The starting design was a 65-residue helical minibinder set against an allophanate hydrolase C-terminal domain-containing protein from Actinomycetes. All structures and outcomes here were predicted rather than measured, and real binding may differ.

Target: MSDDVVLMFVNGQAMRGGSLNDALAGARYLGAVRTAPRYRFFSFGDVFPGLARVAEGGWPVPGEIYEVSYTDLRENLLPREPAELELSVIELEDGRGSLSMVCRRPPVPGDPVREITAPGGWREHRSATADHL

Starting design: MARFDEDDERRLRRIERFRAELRRRRGDPRYRSIIEQAEIAADIADDPESLERLLERGLEFLRRR

Folding the sequences together gives this model.
């Protein structure tokens, strides 16, 4: 058949309720999951977040997985993703591998990004940040 | 002949080695899905640096015990 599908992990604005979720309107939602504890998580101006793989100090970052057609990934999702992120392979908490967007360059001290430490991930971070004007 | 240089050639050789390793592992049912996903993603990655990193992450996942 003509459309291959991939497993795609999203944990920022492509999640349900986020401004990019309509790029996944044709994708099958498979549920909430967490990454393996190999990643840290960063906010870019509180507009979008990104994962960064680390050797130590990683934690299981919450997100959602979808079954996404190759066509939708190429045409509807990736063109709308920020240039600071790139497509990669990540490990999920249950041992599965998945595609996901990650930081193209790992943030270093002094970069204009904030680490997200909220255990509930991007959704919790956004809620907490909006409450503290 | 542009931008060559030896670093670009080394990167392309690494990419080809990574692709060959993924193809050899395609028959392992434990990891078949992520191999197929990595190969599909590689068709989308136009930037050789991003492609190299993507393939390396896929192989790293497969090489862990």
């Amino acid at each position: 058949m003509s459309d291959d599908v991939v497993l795609m992990f999203v944990n920022g604005q492509a999640m349900r309720g986020g401004s990019l979720n309509d790029a996944l309107a044709g994708a099958r939602y498979l549920g909430a999951v967490r990454t393996a504890p190999r990643y840290r998580f960063f906010s870019f101006g509180d507009v979008f977040p990104g994962l960064a793989r680390v050797a130590e100090g990683g934690w299981p970052v919450p997100g959602e997985i979808y079954e996404v057609s190759y066509t939708d990934l190429r045409e509807n999702l990736l063109p709308r993703e920020p240039a600071e992120l790139e497509l990669s392979v990540i490990e999920l908490e249950d041992g599965r591998g998945s595609l996901s967007m990650v930081c193209r360059r790992p943030p270093v001290p002094g970069d204009p990004v904030r680490e997200i430490t909220a255990p509930g991930g991007w959704r919790e971070h956004r809620s907490a940040t909006a409450d503290h004007l | 002949m542009a931008r060559f240089d030896e670093d670009d050639e080394r990167r392309l050789r690494r990419i080809e080695r990574f692709r060959a390793e993924l193809r050899r592992r395609r028959g392992d049912p434990r990891y078949r899905s992520i191999i197929e996903q990595a190969e599909i993603a590689a068709d989308i990655a136009d930037d050789p640096e991003s492609l190299e990193r993507l393939l390396e992450r896929g192989l790293e996942f497969l090489r862990r015990r």

The binder sat on its second and third helices. Along helix 2, Ile34, Gln37, Ile40, Ala41 and Ile44 covered a largely nonpolar surface formed by target strands and a neighboring helix. Helix 3 laid Leu54 and Phe61 against the strands and brought several charged side chains up to the target's Arg38, Arg53, Glu86, Glu91 and Arg104.

## Step 1: R57L/E60G

Binder Arg57 had rested against target Val89 and the like-charged target Arg53, with which binder Glu60 formed a salt bridge. The predicted interaction of R57L/E60G lost much of the starting design's strength, and the pair was dropped. The variant could not be placed reliably on the target. Losing the salt bridge and putting a flexible glycine in helix 3 may both have contributed.

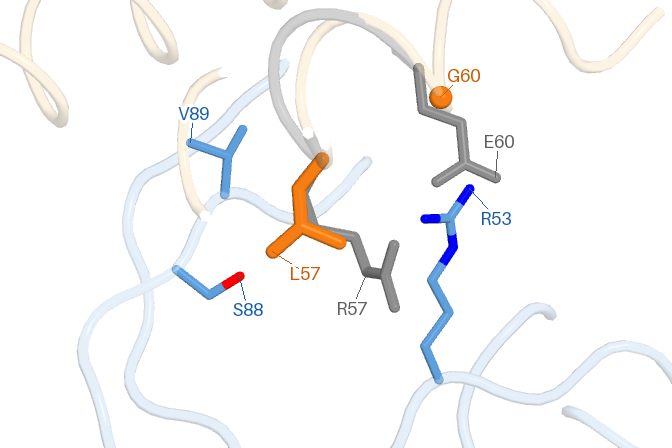
R57L/E60G, with old side chains in gray, new ones in orange, and target Arg53, Ser88 and Val89 in blue. Each close-up shows one of several predicted models, with close polar atoms joined by dashes; the text follows the consensus of the predictions, so the two can differ.

## Step 2: E36R

Glu36, in binder helix 2, had made no lasting contact with the target. The affinity of E36R was estimated to be far higher than that of the starting design, and it became the working design. Arg36 formed a salt bridge with target Asp4, and binder Asp43 gained a hydrogen bond to target Tyr70. A positive charge probably suited the target's acidic N-terminal stretch better than a negative one.

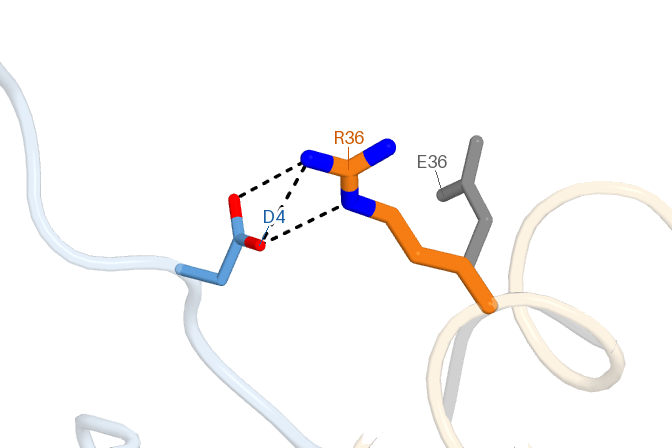
E36R beside target Asp4.

## Step 3: S33E

Ser33, a turn earlier in helix 2, had no steady partner on the target. With S33E, predicted recognition was about equal to that of the working design, so serine stayed. Glu33 found no partner either. Binder Arg36 traded its Asp4 salt bridge for a hydrogen bond to the backbone of target Val5, suggesting that its benefit did not depend on one exact pairing.

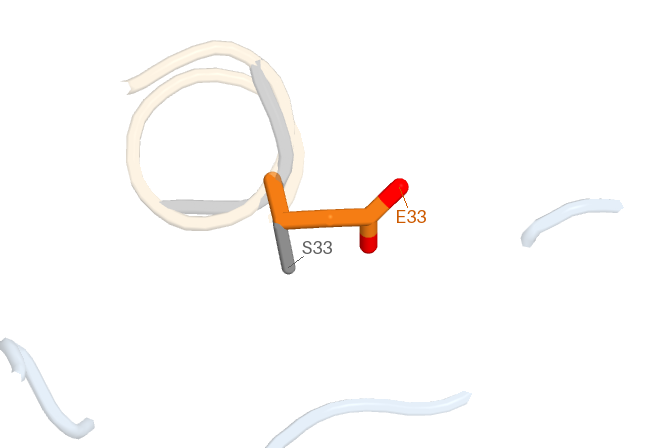
S33E, with no target residue near enough to draw.

## Step 4: I44L/R57A

Binder Ile44 had nestled among Tyr70, Leu73, Arg74 and Leu78 of the target helix, while binder Arg57 lay near target Arg53. In the model, I44L/R57A seemed to help binding, and both mutations joined the working design. Leu44 met the same residues, and Ala57 just grazed target Ser88 and Val89. Leucine may have fitted the patch better, or alanine may have relieved charge repulsion; the two effects were not separated.

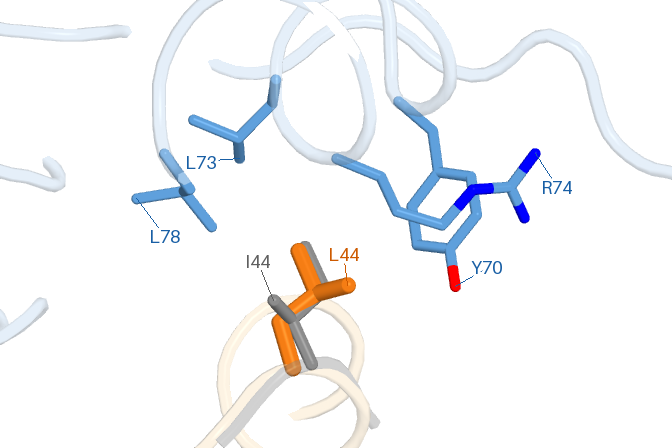
I44L among target Tyr70, Leu73, Arg74 and Leu78.

## Step 5: A45I/E60D

Neither Ala45, in the binder loop after helix 2, nor Glu60 in helix 3 held a steady target contact at this stage. A45I/E60D was predicted to engage the target about as strongly as the working design did, and was not kept. Ile45 brushed target Leu87 and Asp60 formed a salt bridge with target Arg53, while binder Gln37 lost touch with target Leu99. These changes apparently summed to little.

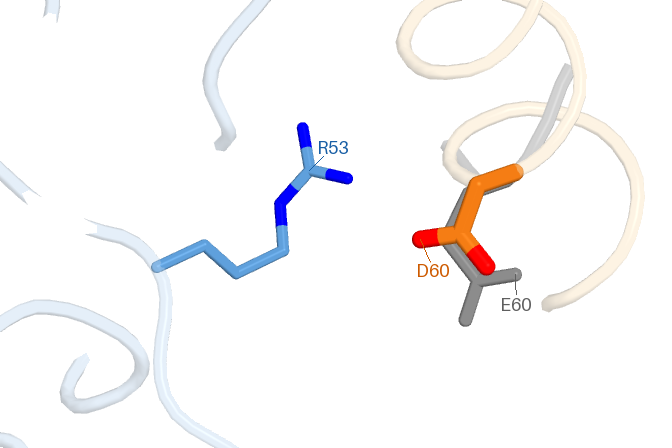
E60D beside target Arg53.

## Step 6: Q37S

Gln37, in binder helix 2, had lain against target Val6 and Leu99 and hydrogen-bonded to the backbone of Leu7. Q37S was computed to be unfavorable for binding, and glutamine stayed. Ser37 touched target Ser98 and Leu99, while binder Ile40 and Ala41 lost contact with target Asp4 and Leu99, respectively. Serine was probably too short to reach the Leu7 backbone.

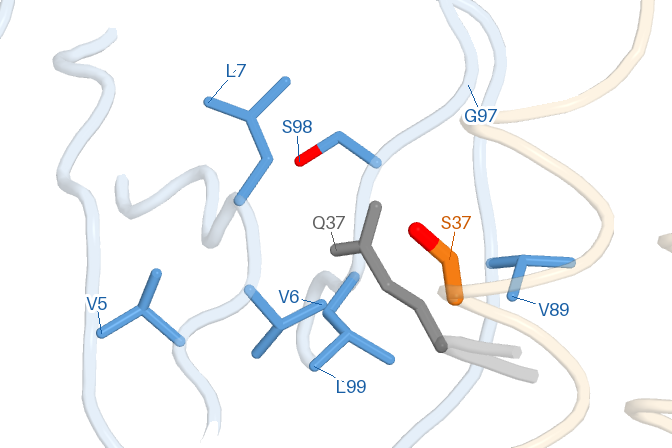
Q37S with target Val6, Leu7, Ser98, Leu99 and their neighbors.

## Step 7: A45I

Binder Ala45, which had no regular target contact, was now mutated alone. The modelled interaction of A45I kept roughly the strength of the working design, which stood unchanged. As in step 5, Ile45 skimmed target Leu87 and binder Gln37 parted from target Leu99. The added nonpolar bulk probably buried too little surface to matter.

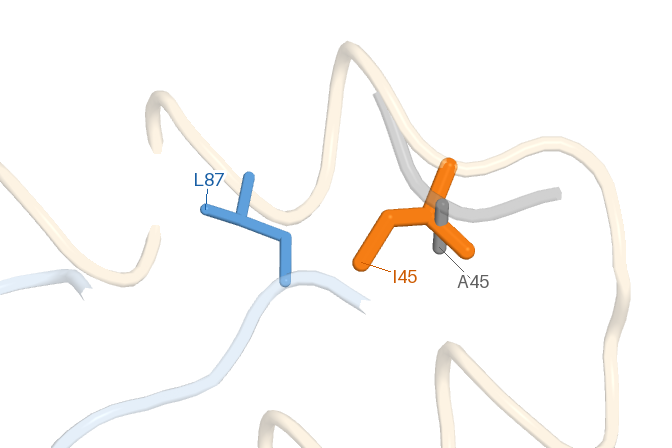
A45I beside target Leu87.

## Step 8: A41K

Ala41, in binder helix 2, had sat against target Leu87 and Leu99. The affinity of A41K was estimated to be far lower than that of the working design, and it was discarded. Lys41 retained only the Leu87 contact. Binder Gln37 lost its hydrogen bond to target Leu7, and binder Ile40 left target Asp4. A long, charged side chain in this tight nonpolar spot likely displaced the helix.

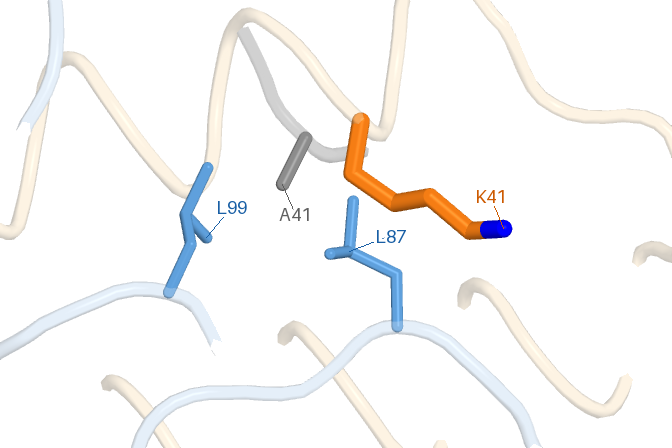
A41K with target Leu87 and Leu99.

## Step 9: R53K

The binder's own Arg53, in helix 3, had leaned on target Glu86 in a salt bridge and hydrogen-bonded to the backbone of the like-charged target Arg104. Predicted recognition with R53K about matched that of the working design, and arginine was retained. Lys53 preserved both polar links, and binder Ser50 gained a hydrogen bond to target Arg104. Lysine seemed able to do much the same job.

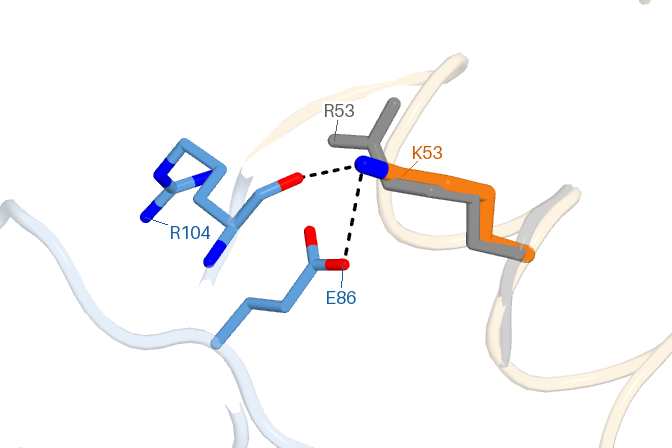
Binder R53K with target Glu86 and Arg104.

## Step 10: Q37R

Binder Gln37, which spanned target Val6 and Leu99 and bonded to the Leu7 backbone, was changed to arginine. Q37R seemed to hurt predicted binding badly and was set aside. Arg37 touched target Val6, Leu7 and Leu99, but its hydrogen bond went to the backbone of Gly97. Since reach was not lacking, the likely cost was losing the amide's specific bond to Leu7.

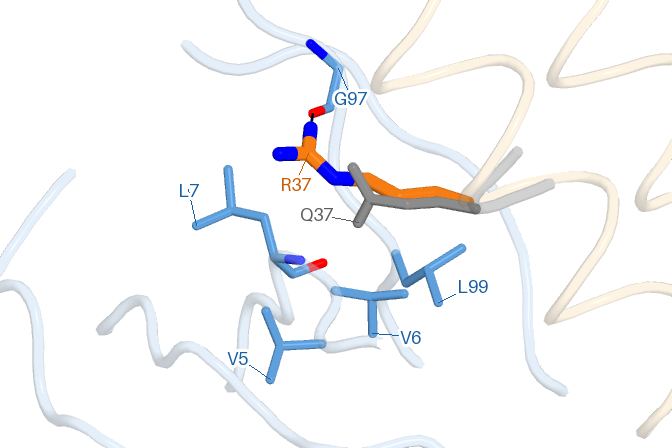
Q37R with target Val5, Val6, Leu7, Gly97 and Leu99.

## Step 11: L44I/R65I

Binder Leu44 had occupied the patch on the target helix. Arg65, the binder's C-terminal residue, had formed a salt bridge with target Glu91 and lain against Gly95, hydrogen-bonding to its backbone. L44I/R65I was predicted to engage the target less strongly than the working design did, and neither mutation was kept. Ile44 held the same partners, whereas Ile65 kept only a faint contact with Gly95. The cost could have come from the lost polar links, from isoleucine's branched shape at position 44, or both.

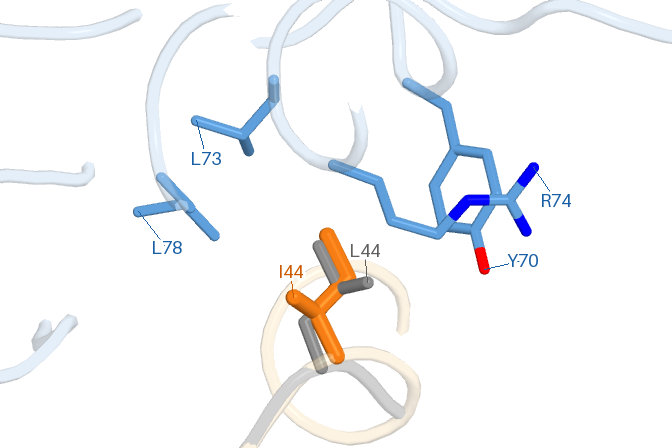
L44I among target Tyr70, Leu73, Arg74 and Leu78.

## Step 12: D7E/R53H

Asp7, in binder helix 1, had no steady target contact, while binder Arg53 linked target Glu86 and the Arg104 backbone. D7E/R53H had essentially no computed effect on binding and was not carried forward. Glu7 remained unpaired. His53 rested on Glu86 with a hydrogen bond, and binder Ser50 added contacts to Glu86 and Arg104. Those may have made up for the missing salt bridge.

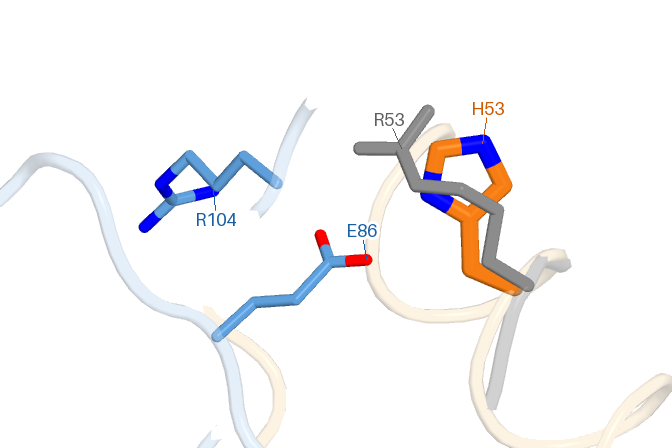
Binder R53H with target Glu86 and Arg104.

## Step 13: R36E/A41K

Binder Arg36 had paired with target Asp4, and binder Ala41 had touched target Leu87 and Leu99. The predicted interaction of R36E/A41K lost a great deal of strength against the working design, which was retained. Glu36 had no partner, Lys41 reached only Leu87, and binder Ile40 and Leu44 slipped off target Asp4 and Leu73, respectively. Steps 2 and 8 suggested that both mutations contributed, through mismatched charge and crowding.

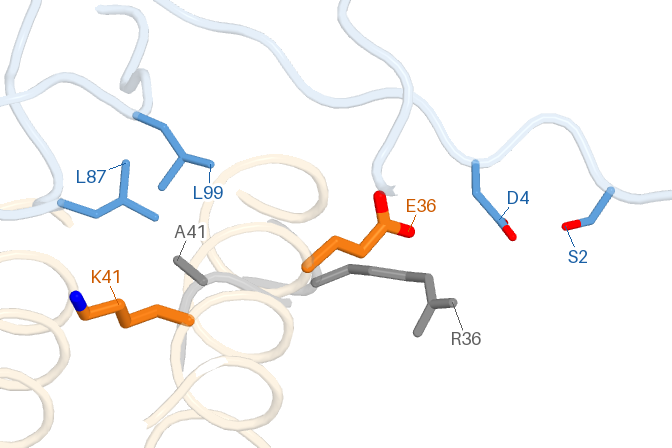
R36E/A41K with target Ser2, Asp4, Leu87 and Leu99.

## Step 14: A45I/D47R

In the binder loop, Ala45 had been free of steady contacts and Asp47 had formed a salt bridge with target Arg104. The affinity of A45I/D47R was estimated to be close to that of the working design, and the pair was left out. Ile45 again grazed target Leu87, and Arg47 lay against Arg104 despite their like charges. Tolerance of this reversal suggested that the loop salt bridge contributed little, perhaps because water screened it.

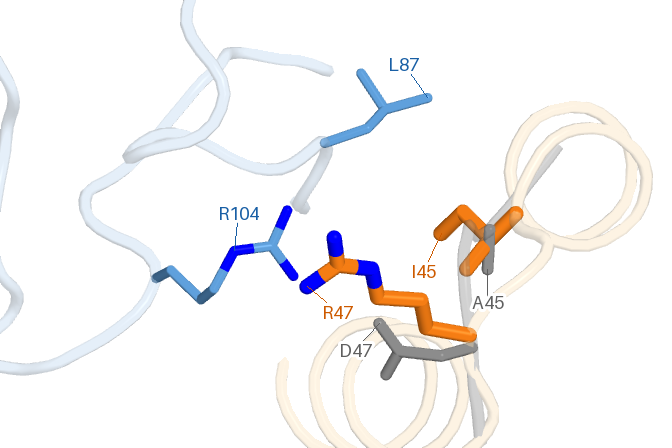
A45I/D47R with target Leu87 and Arg104.

## Step 15: A38D

Ala38, in binder helix 2, had made only glancing contact with target Val89. With A38D, modelled recognition was on a par with that of the working design, so alanine stayed. Asp38 settled more fully against Val89. A carboxylate gains little from a nonpolar neighbor, which may explain why the closer contact brought no benefit.

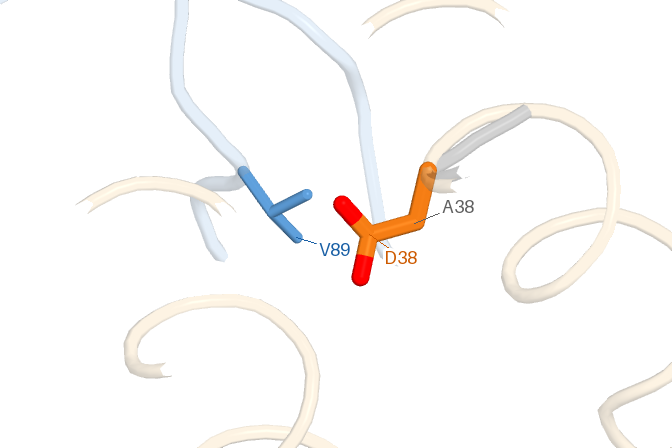
A38D beside target Val89.

## Step 16: I40Y

Ile40, in binder helix 2, had contacted target Asp4, Val6 and Tyr70. I40Y seemed not to matter for predicted binding and was not adopted. Tyr40 gave up Asp4 and Val6 but stayed against target Tyr70, hydrogen-bonding to it through the binder backbone. The new bond may have offset the lost packing.

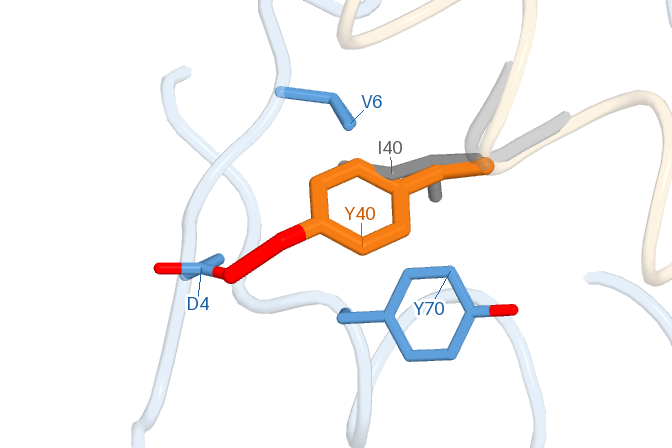
I40Y with target Asp4, Val6 and Tyr70.

## Step 17: R65H

Binder Arg65 had tied the chain end to target Glu91 and Gly95. R65H was expected to engage the target about as strongly as the working design did, and arginine remained. His65 lay against Glu91 and hydrogen-bonded to it, without holding Gly95. A polar contact with Glu91 appeared to be enough here.

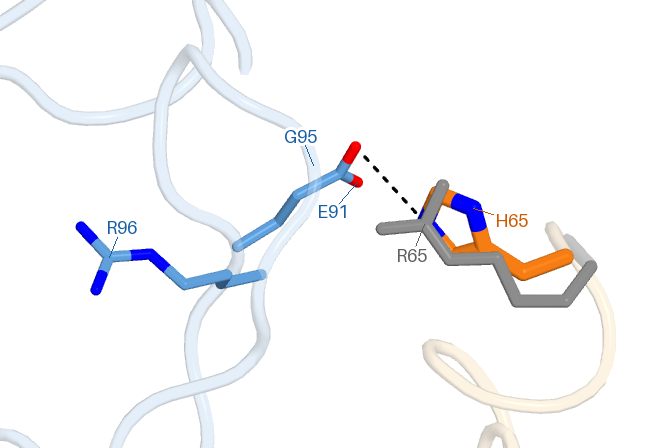
R65H with target Glu91, Gly95 and Arg96.

## Step 18: F61L

Phe61, in binder helix 3, had lain across target Glu91, Arg96 and Gly97. F61L was computed to be strongly unfavorable for binding and was rejected. Leu61 shifted to target Val89, Ile90 and Glu91. On helix 2, Gln37 lost its packing against target Val6 and Leu99, and Ile40 left target Asp4. The flat ring probably covered the backbone around Gly97 as leucine could not, helping to seat both helices.

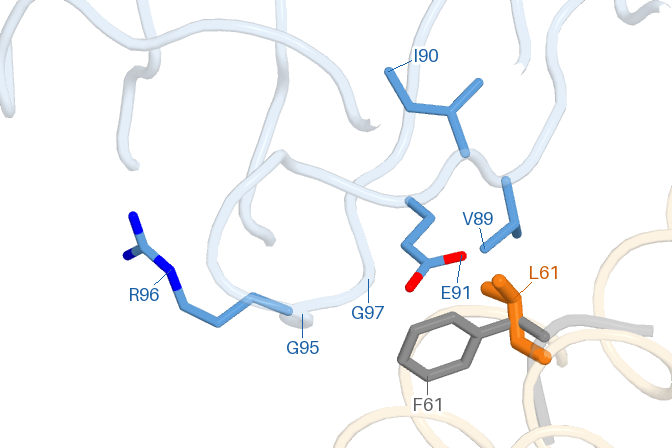
F61L with target Val89, Ile90, Glu91, Gly95, Arg96 and Gly97.

## Step 19: Q37L

Binder Gln37, the partner of target Val6, Leu99 and the Leu7 backbone, was replaced by the similarly sized leucine. The predicted interaction of Q37L was far weaker than that of the working design, and glutamine was kept. Leu37 lay against target Val89 and Leu99, while binder Ile34, Ile40 and Ala41 lost contact with target Gly97, Asp4 and Leu99, respectively. Like serine and arginine, leucine lacked the bond to Leu7, and nonpolar contact apparently could not replace it.

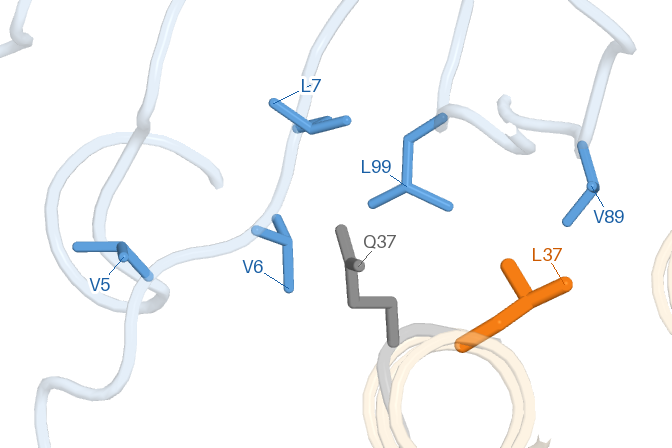
Q37L with target Val5, Val6, Leu7, Val89 and Leu99.

## The resulting design

The best design was the one reached in step 4, carrying E36R/I44L/R57A. It was predicted to bind far better than the starting design, with a confidently modelled interface.

Final design: MARFDEDDERRLRRIERFRAELRRRRGDPRYRSIIRQAEIAADLADDPESLERLLEAGLEFLRRR

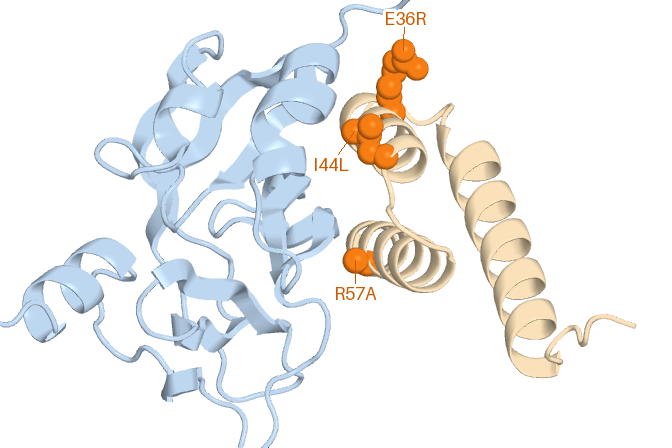
The whole final complex, with the target in pale blue, the binder in pale orange, and side chains that differ from the start as orange spheres.

## What the predictions favored

The predictions favored a binder whose helix 2 lay closely over the target's nonpolar surface, with Gln37 hydrogen-bonded to the backbone of target Leu7 and a small Ala41 against target Leu87 and Leu99. They also favored a positive Arg36 near target Asp4 and, on helix 3, the aromatic Phe61 over target Arg96 and Gly97. Leu44 on the target helix and a small, neutral Ala57 were favored as a pair, with their separate shares unknown.

Binder positions 33, 38, 40, 45 and 47 accepted the substitutions tried without predicted gain, and positions 53 and 65 accepted residues that kept a polar link to target Glu86 and Glu91, respectively. The predictions argued against an acidic residue at binder position 36, replacing the glutamine at 37, a long charged side chain at 41, and trading the ring at 61 for leucine. The combinations R57L/E60G and L44I/R65I were also disfavored.